Biochemist: The target is a DUF86 domain-containing protein from Terriglobia: MPFRDADRSLRDIADAIGMIEQFTLGMDFEGFREDPKTVAAVERKLQIISEAAIRLGSEAEGRCPGIAWSDIRGIGNWLRHQYERIELPVIFKTVRDDLPPLKAAVVRALGPPGTNPRGVSLG

The starting design is a 63-residue minibinder: PPYRAGGTLSQALFRLYIRARLRGEPPDFIDDDLRRRFAEMARTPEGRALIEEARRDYEAARR

In silico complex, binder last:
Amino acid sequence: MPFRDADRSLRDIADAIGMIEQFTLGMDFEGFREDPKTVAAVERKLQIISEAAIRLGSEAEGRCPGIAWSDIRGIGNWLRHQYERIELPVIFKTVRDDLPPLKAAVVRALGPPGTNPRGVSLG
Amino acid sequence: PPYRAGGTLSQALFRLYIRARLRGEPPDFIDDDLRRRFAEMARTPEGRALIEEARRDYEAARR
């Protein structure tokens, strides 16, 4: 069976990061803080990323060494449980500083562009 | 990669964990992998500084 659960989870992560990038395009922190719809959408996508990382389990470390996967898996738990809310500046900084390297690592692990079967050289 | 060792997310999650422990309410939802990472951070000078910061903030809020 060629269904590759890890590749599906990695694509889910890349897609969710791509959507966060669209939601926050051109936005500074003040714009983010004053836009609760965007805040909620970003938090939801971070939960999706975290859940995909949990599904990957230890394969995440094997496929993408050098990523702090325990933090990625942990952020969703904090967001869901609201045990102590993650502050909005931290969420925004995560989007700007932590998600781009994660996306790059995931895209590298997936190899040549598997998200466009007709366009073979996306890179 | 540098973001791994001291990224804002790692520090933020560590800070939340320390605050919960100071309240006597350690989160039971974190797994052993994240717990080991936090123990690692606690042994670094940066992690110790974050613990002391959280302790000072906790004590100040209780005055």
């Amino acid at each position: 069976m060629p269904f590759r659960d890890a590749d599906r989870s990695l694509r889910d992560i890349a897609d969710a990061i791509g959507m966060i990038e669209q939601f926050t395009l051109g936005m500074d922190f003040e714009g983010f803080r004053e836009d609760p719809k965007t805040v909620a959408a970003v938090e939801r996508k971070l939960q999706i990323i975290s859940e995909a990382a949990i599904r990957l389990g230890s394969e995440a470390e094997g496929r993408c060494p050098g990523i702090a996967w325990s933090d990625i898996r942990g952020i969703g738990n904090w967001l869901r449980h609201q045990y102590e809310r993650i502050e909005l500046p931290v969420i925004f900084k995560t989007v700007r500083d932590d998600l781009p390297p994660l996306k790059a690592a995931v895209v590298r692990a997936l190899g040549p562009p598997g998200t466009n079967p007709r366009g073979v050289s996306l890179g | 990669p540098p973001y791994r060792a001291g990224g804002t997310l790692s520090q933020a999650l560590f800070r939340l964990y320390i605050r919960a422990r100071l309240r006597g309410e350690p989160p039971d939802f974190i797994d052993d992998d994240l717990r080991r990472r936090f123990a690692e951070m606690a042994r670094t000078p940066e992690g110790r500084a974050l613990i002391e910061e959280a302790r000072r903030d906790y004590e100040a809020a209780r005055r």

Where does it sit?

Structural biologist: Every structure and every claim about binding here is computed rather than measured. The binder lies across a mostly helical surface. Its first helix puts L9, A12, L13 and L16 against a patch that includes the target's I75, W78, I86 and V90. Binder F29, in the following loop, touches target N77, W78 and H81. From the second helix, L34 rests on target S70, and R37 forms a salt bridge with target D71.

Biochemist: Take a mutant with R to K at position 4, Y to K at position 17 and F to Q at position 29.

Structural biologist: It ranks lower than the start, with no reliable placement on the target. Binder R4 has no stable contact to lose, and Y17 only grazes target W78. Replacing the binder's well-packed F29 ring with a polar amide is a plausible cost, but the swaps cannot be separated.

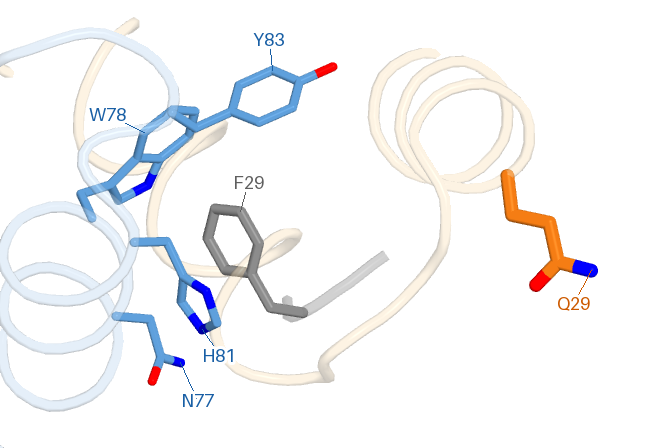
F to Q at position 29 near target N77, W78 and H81, with the old side chain gray, the new one orange and target residues blue. Only one of the repeated predictions is pictured each time, with dashes for its possible hydrogen bonds; only those that persist from model to model count as bonds in the text.

Biochemist: What about G to R at position 7?

Structural biologist: That is a predicted gain, and it becomes the current lead. The glycine makes no lasting contact, whereas the arginine reaches from the opening loop to pair with the negatively charged target E87. The binder also shifts: its Y3 gains packing on target F29 and F92, and its R4 backbone hydrogen-bonds to target K93. Binder E25 leaves target Y83, and binder F29 leaves target H81. The benefit may come from both the salt bridge and the new seating.

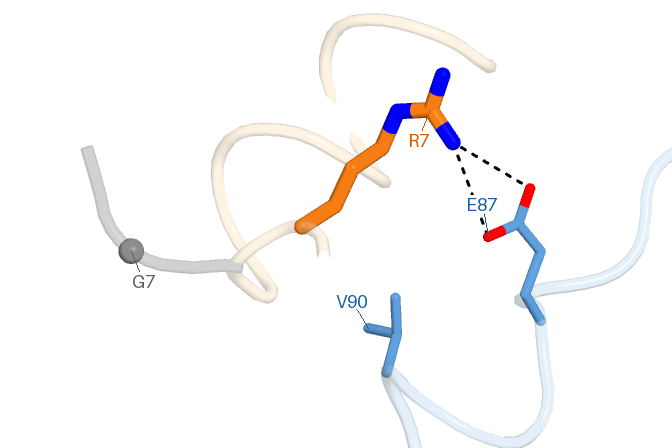
G to R at position 7, with target E87 and V90.

Biochemist: On that lead, what if we change Y to F at position 3, L to R at position 16 and R to N at position 23?

Structural biologist: The mutant ranks far worse, and its position becomes uncertain. Phenylalanine keeps the binder's ring at position 3, losing only the hydroxyl. The other swaps look harsher: a long, positive side chain replaces the leucine against target W78 and I86, and asparagine cannot keep the salt bridge from binder R23 to target E84.

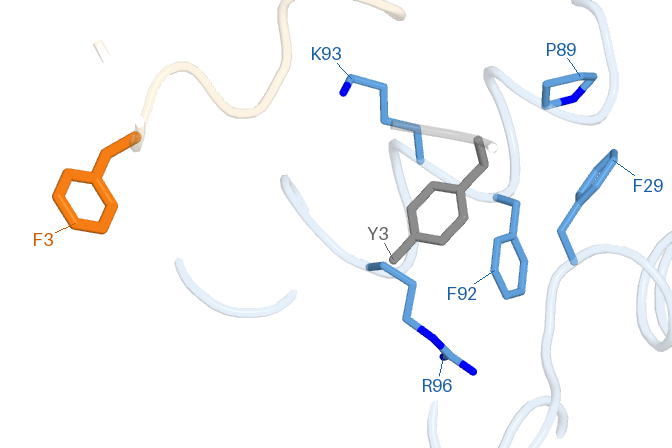
Y to F at position 3, among target F29, P89, F92, K93 and R96.

Biochemist: And L to S at position 9, L to W at position 13 and I to R at position 30?

Structural biologist: Together they are predicted to destabilize the complex severely, leaving no convincing pose. In the lead, both binder leucines lie against target D71, with L9 also on I75 and L13 on W78. Serine may leave a gap and tryptophan may crowd its space. Binder I30 has no regular partner at this stage.

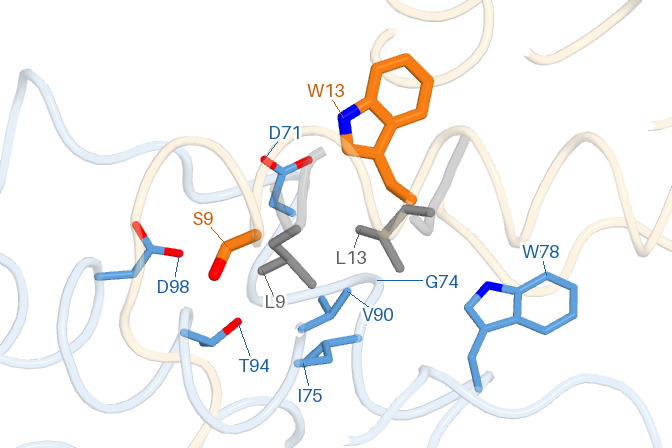
L to S at position 9 and L to W at position 13, near target D71, I75 and W78.

Biochemist: Suppose we combine L to H at position 9, I to A at position 30 and L to E at position 34.

Structural biologist: That gives a large predicted loss, without a dependable binding mode. Histidine is a polar, rigid substitute for the leucine touching target I75. Glutamate puts a negative charge where binder L34 meets target S70, next to the acidic D71. Either could contribute.

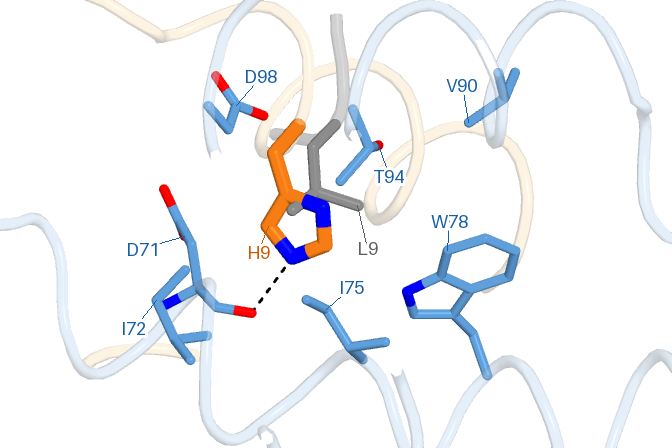
L to H at position 9, with target D71, I75 and V90.

Biochemist: How about L to F at position 16, L to I at position 34 and R to Y at position 37?

Structural biologist: It ranks much lower, and the prediction settles on no clear arrangement. Binder R37 hydrogen-bonds to target S70 and pairs with D71, and tyrosine cannot supply that charge. The leucine swaps stay hydrophobic but change shape against target W78 and S70, so poor fit is also possible.

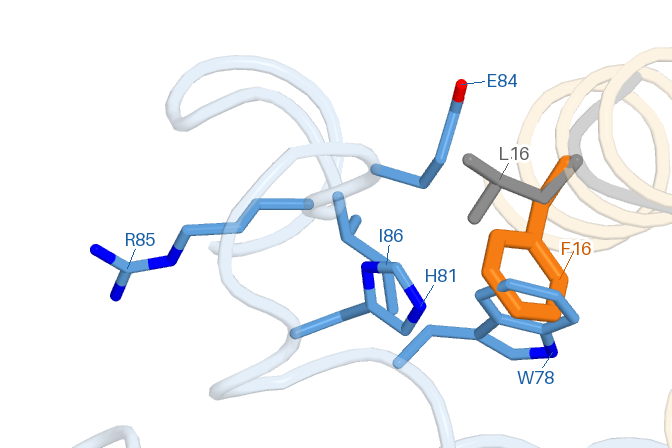
L to F at position 16, beside target W78, E84 and I86.

Biochemist: What does L to T at position 9 do alone?

Structural biologist: It is expected to reduce affinity. The threonine still touches target D71 and adds a hydrogen bond to D98, but loses I75. Binder L13 picks up target G74 and I75, and binder R19 pairs with target E87, while the opening loop loses contacts with target F29, F92 and K93. I infer that leucine's nonpolar reach is worth more here than a new hydrogen bond, which also fits the serine and histidine mutants.

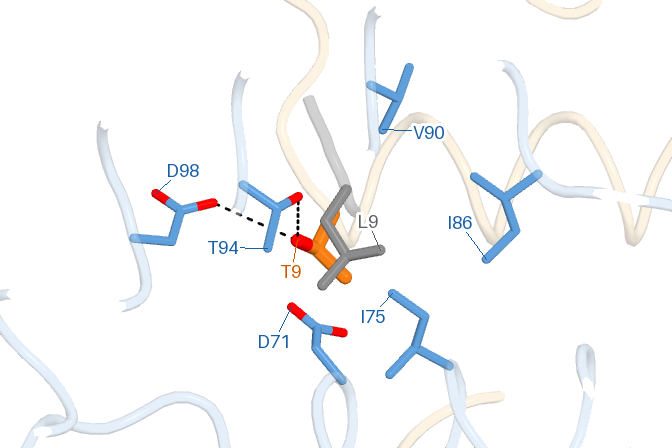
L to T at position 9, with target D71, I75 and D98.

Biochemist: And R to N at position 4?

Structural biologist: It ranks about the same, so the lead stays. Binder R4 has a salt bridge to target D97 and a backbone hydrogen bond to K93, while asparagine holds no consistent contact. Those interactions seem dispensable, perhaps because water competes well for them.

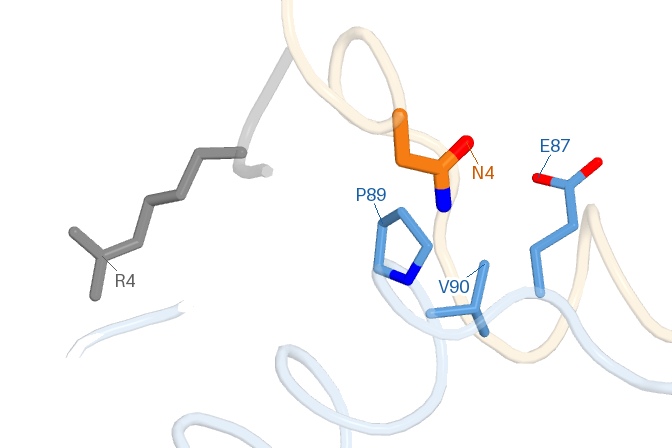
R to N at position 4, with target E87, P89 and V90.

Biochemist: Consider D to F at position 28, F to G at position 29 and R to K at position 37.

Structural biologist: This mutant ranks higher, and all three swaps carry forward. Binder F29 has no firm contact in the previous lead, while the glycine makes a backbone hydrogen bond to target N77, possibly helped by its flexibility. Binder F28, like the aspartate, only brushes N77. The lysine keeps the salt bridge to target D71 but drops the hydrogen bond to S70. Elsewhere, binder L13 gains target I75 and I86, and binder D33 pairs with target R73. No one swap can take the credit.

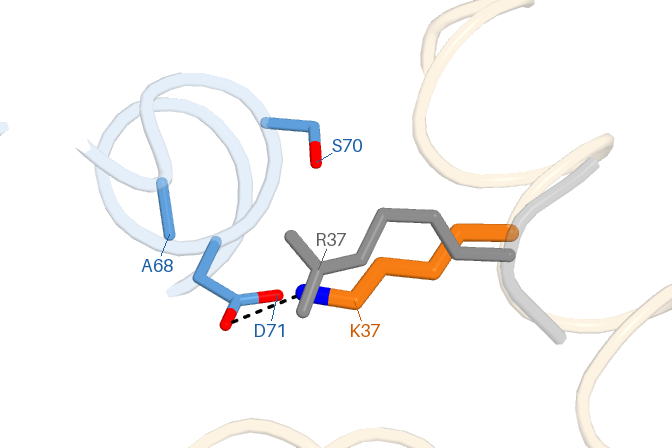
R to K at position 37, near target A68, S70 and D71.

Biochemist: From there, what about Y to H at position 3, G to D at position 6 and G to L at position 29?

Structural biologist: The predicted loss is large. Binder Y3 nestles among target F29, P89, F92, K93 and R96, and the smaller, more polar histidine keeps none of that packing. Position 6 loses its backbone hydrogen bond to target K93, and binder R4 lets go too. The leucine preserves the backbone bond to target N77, which points toward the opening loop as the trouble.

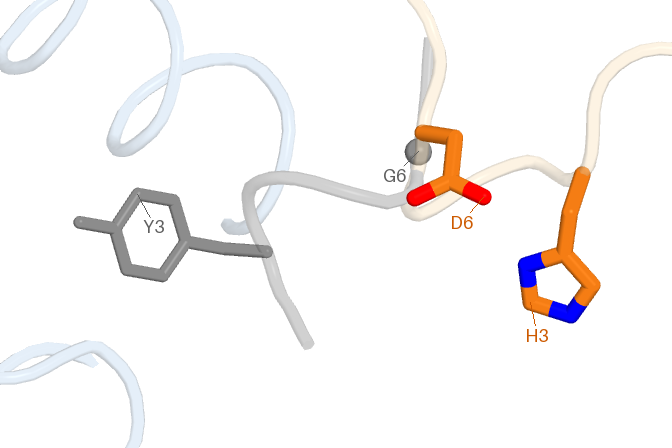
Y to H at position 3 and G to D at position 6, with no target residue close enough to be drawn.

Biochemist: What happens with A to V at position 12, L to I at position 16 and G to N at position 29?

Structural biologist: They are expected to reduce affinity sharply. Valine keeps target V90 and adds W78, but isoleucine holds only W78, giving up E84 and I86. Asparagine loses the backbone bond to target N77. Binder G6 and L13 also lose contacts, with target K93 and I86 respectively. Valine and isoleucine branch close to the backbone, which may disturb how the helix sits.

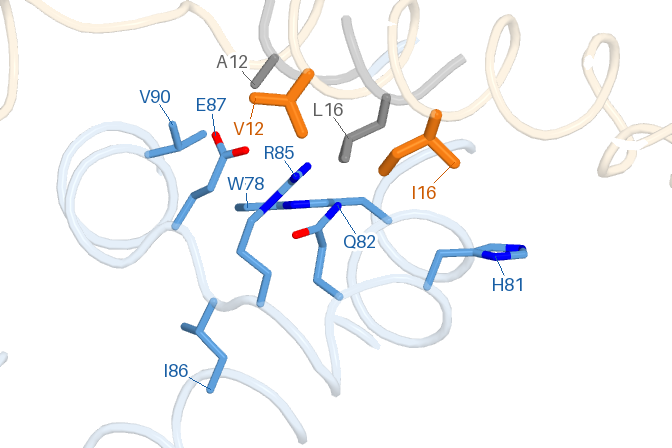
L to I at position 16 and A to V at position 12, near target W78, I86 and V90.

Biochemist: And A to Y at position 5?

Structural biologist: It ranks worse than the current lead. Unlike the alanine, the tyrosine engages the target, packing on P89 and V90 and hydrogen-bonding to E87. Binder R4 loses target K93 and D97, but similar losses cost little with asparagine at position 4, so the contacts do not really explain this result.

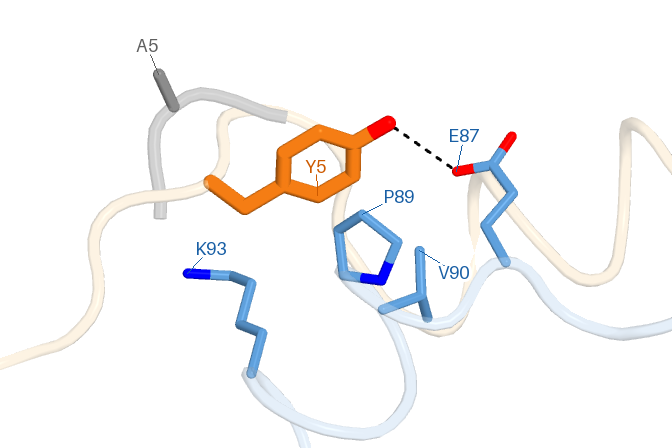
A to Y at position 5, with target E87, P89, V90 and K93.

Biochemist: What of L to K at position 13, L to R at position 16 and D to E at position 31?

Structural biologist: That combination is predicted to destabilize the complex greatly, and no trustworthy pose emerges. Both binder leucines touch target W78 and I86, so long, positive replacements probably disrupt the nonpolar center. Glutamate keeps the charge with which binder D31 pairs with target R73, though its reach differs.

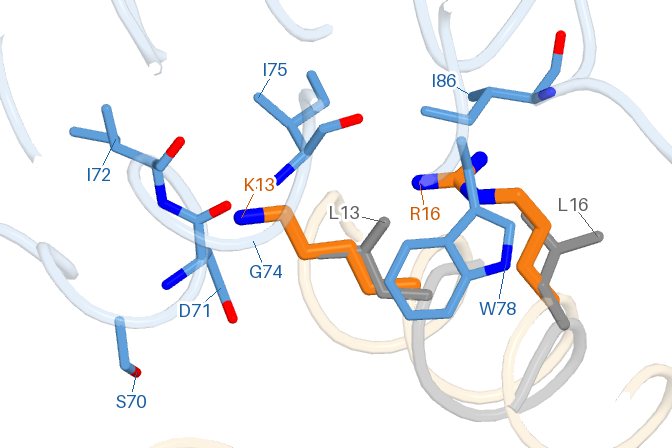
L to K at position 13 and L to R at position 16, near target I75, W78 and I86.

Biochemist: Take R to A at position 23, I to L at position 30 and L to E at position 34.

Structural biologist: It ranks far lower, and the binder sits differently. Alanine gives up the salt bridge to target E84. Position 30, which packs on target W78 in the lead, now just skims Q82. The glutamate leaves target S70 to hydrogen-bond with N77 and lie against W78. These new contacts apparently do not make up for the old arrangement.

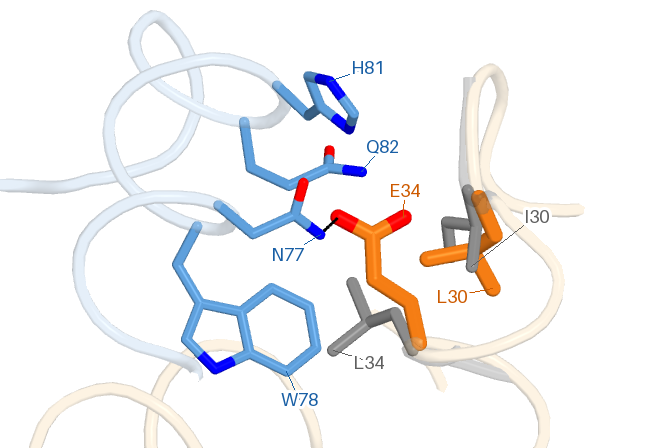
L to E at position 34 and I to L at position 30, with target N77, W78, H81 and Q82.

Biochemist: How about S to G at position 10, L to D at position 16 and D to A at position 33?

Structural biologist: This is expected to enhance affinity, and it becomes the current lead. The aspartate still packs on target W78 and now hydrogen-bonds to W78 and Q82, despite the like charge of target E87 nearby. A short hydrogen-bond acceptor may suit this spot in a way that arginine, phenylalanine and isoleucine do not. Glycine loses the hydrogen bond to target D71. Alanine gives up the salt bridge to target R73 but removes a negative charge near E61. Binder F28 gains target H81, while binder R4, G6 and L13 shed some contacts. The gain belongs to the swaps as a set.

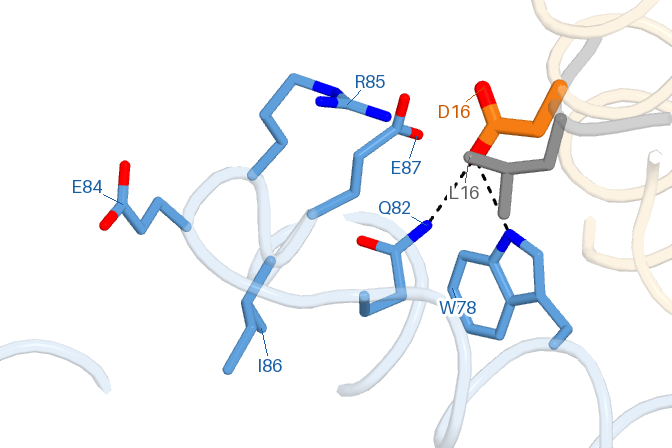
L to D at position 16, with target W78, Q82 and E87.

Biochemist: And T to W at position 8?

Structural biologist: It is a steep predicted loss, with no credible placement. Binder T8 only lightly touches target V90 and K93, but light contact need not mean spare room. The large indole probably does not fit.

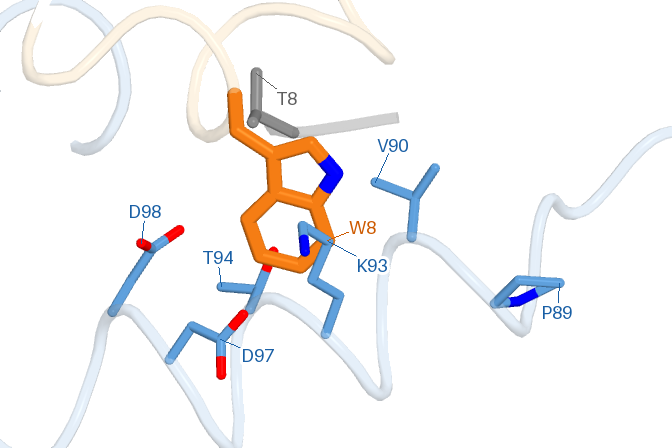
T to W at position 8, near target V90, K93 and T94.

Biochemist: What about L to Y at position 34?

Structural biologist: That ranks much worse, and the binder's position is again unresolved. Leucine packs against target S70, where a longer, rigid ring may be hard to accommodate. The glutamate and isoleucine mutants also fit a preference for leucine's shape and nonpolarity, but only tyrosine appears without other swaps.

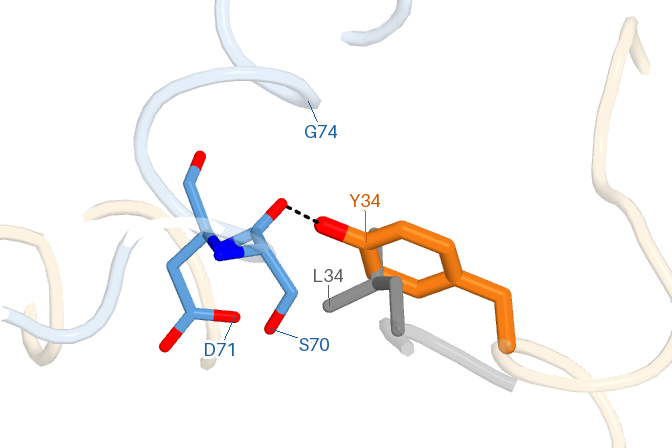
L to Y at position 34, beside target S70, D71 and G74.

Biochemist: Which design comes out best overall?

Structural biologist: The one carrying R7, G10, D16, F28, G29, A33 and K37. It ranks far higher than the start, and its interface is confidently predicted: PPYRAGRTLGQALFRDYIRARLRGEPPFGIDDALRRKFAEMARTPEGRALIEEARRDYEAARR

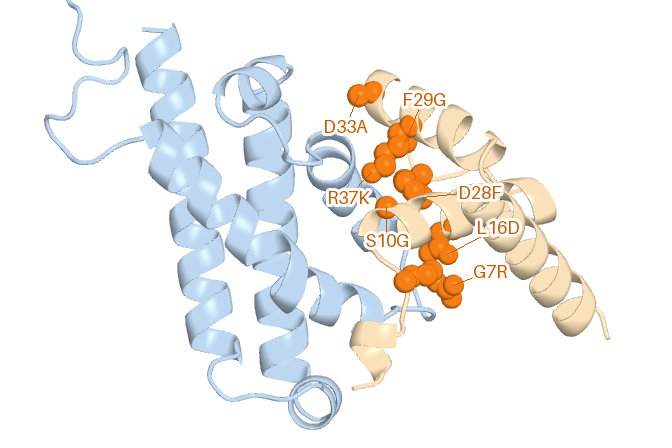
The final complex, with the target pale blue, the binder pale orange and side chains that differ from the start as orange spheres.

Biochemist: So what does this target want from a binder?

Structural biologist: The predictions favor a closely fitted nonpolar center: binder L9 against target I75, L13 against W78 and a small A12 against V90. Around it, they favor binder Y3 among target P89, F92, K93 and R96, F28 across target N77, W78 and H81, and L34 on target S70.

Polar partners complete the interface. Binder R7 and R15 pair with target E87, K37 with target D71, and D31 with target R73. Binder D16 hydrogen-bonds to target W78 and Q82, and the G29 backbone to target N77. Of these, only R7 is supported by a single swap.

The predictions argue against aromatic bulk at binder positions 5, 8 and 34, and against a short polar residue at 9. Less certainly, since other swaps accompany them, they disfavor positive charges at 13 and 16 and histidine at 3. Extra contacts alone do not make a better design: the favored ones suit the target's chemistry and leave the central packing in place.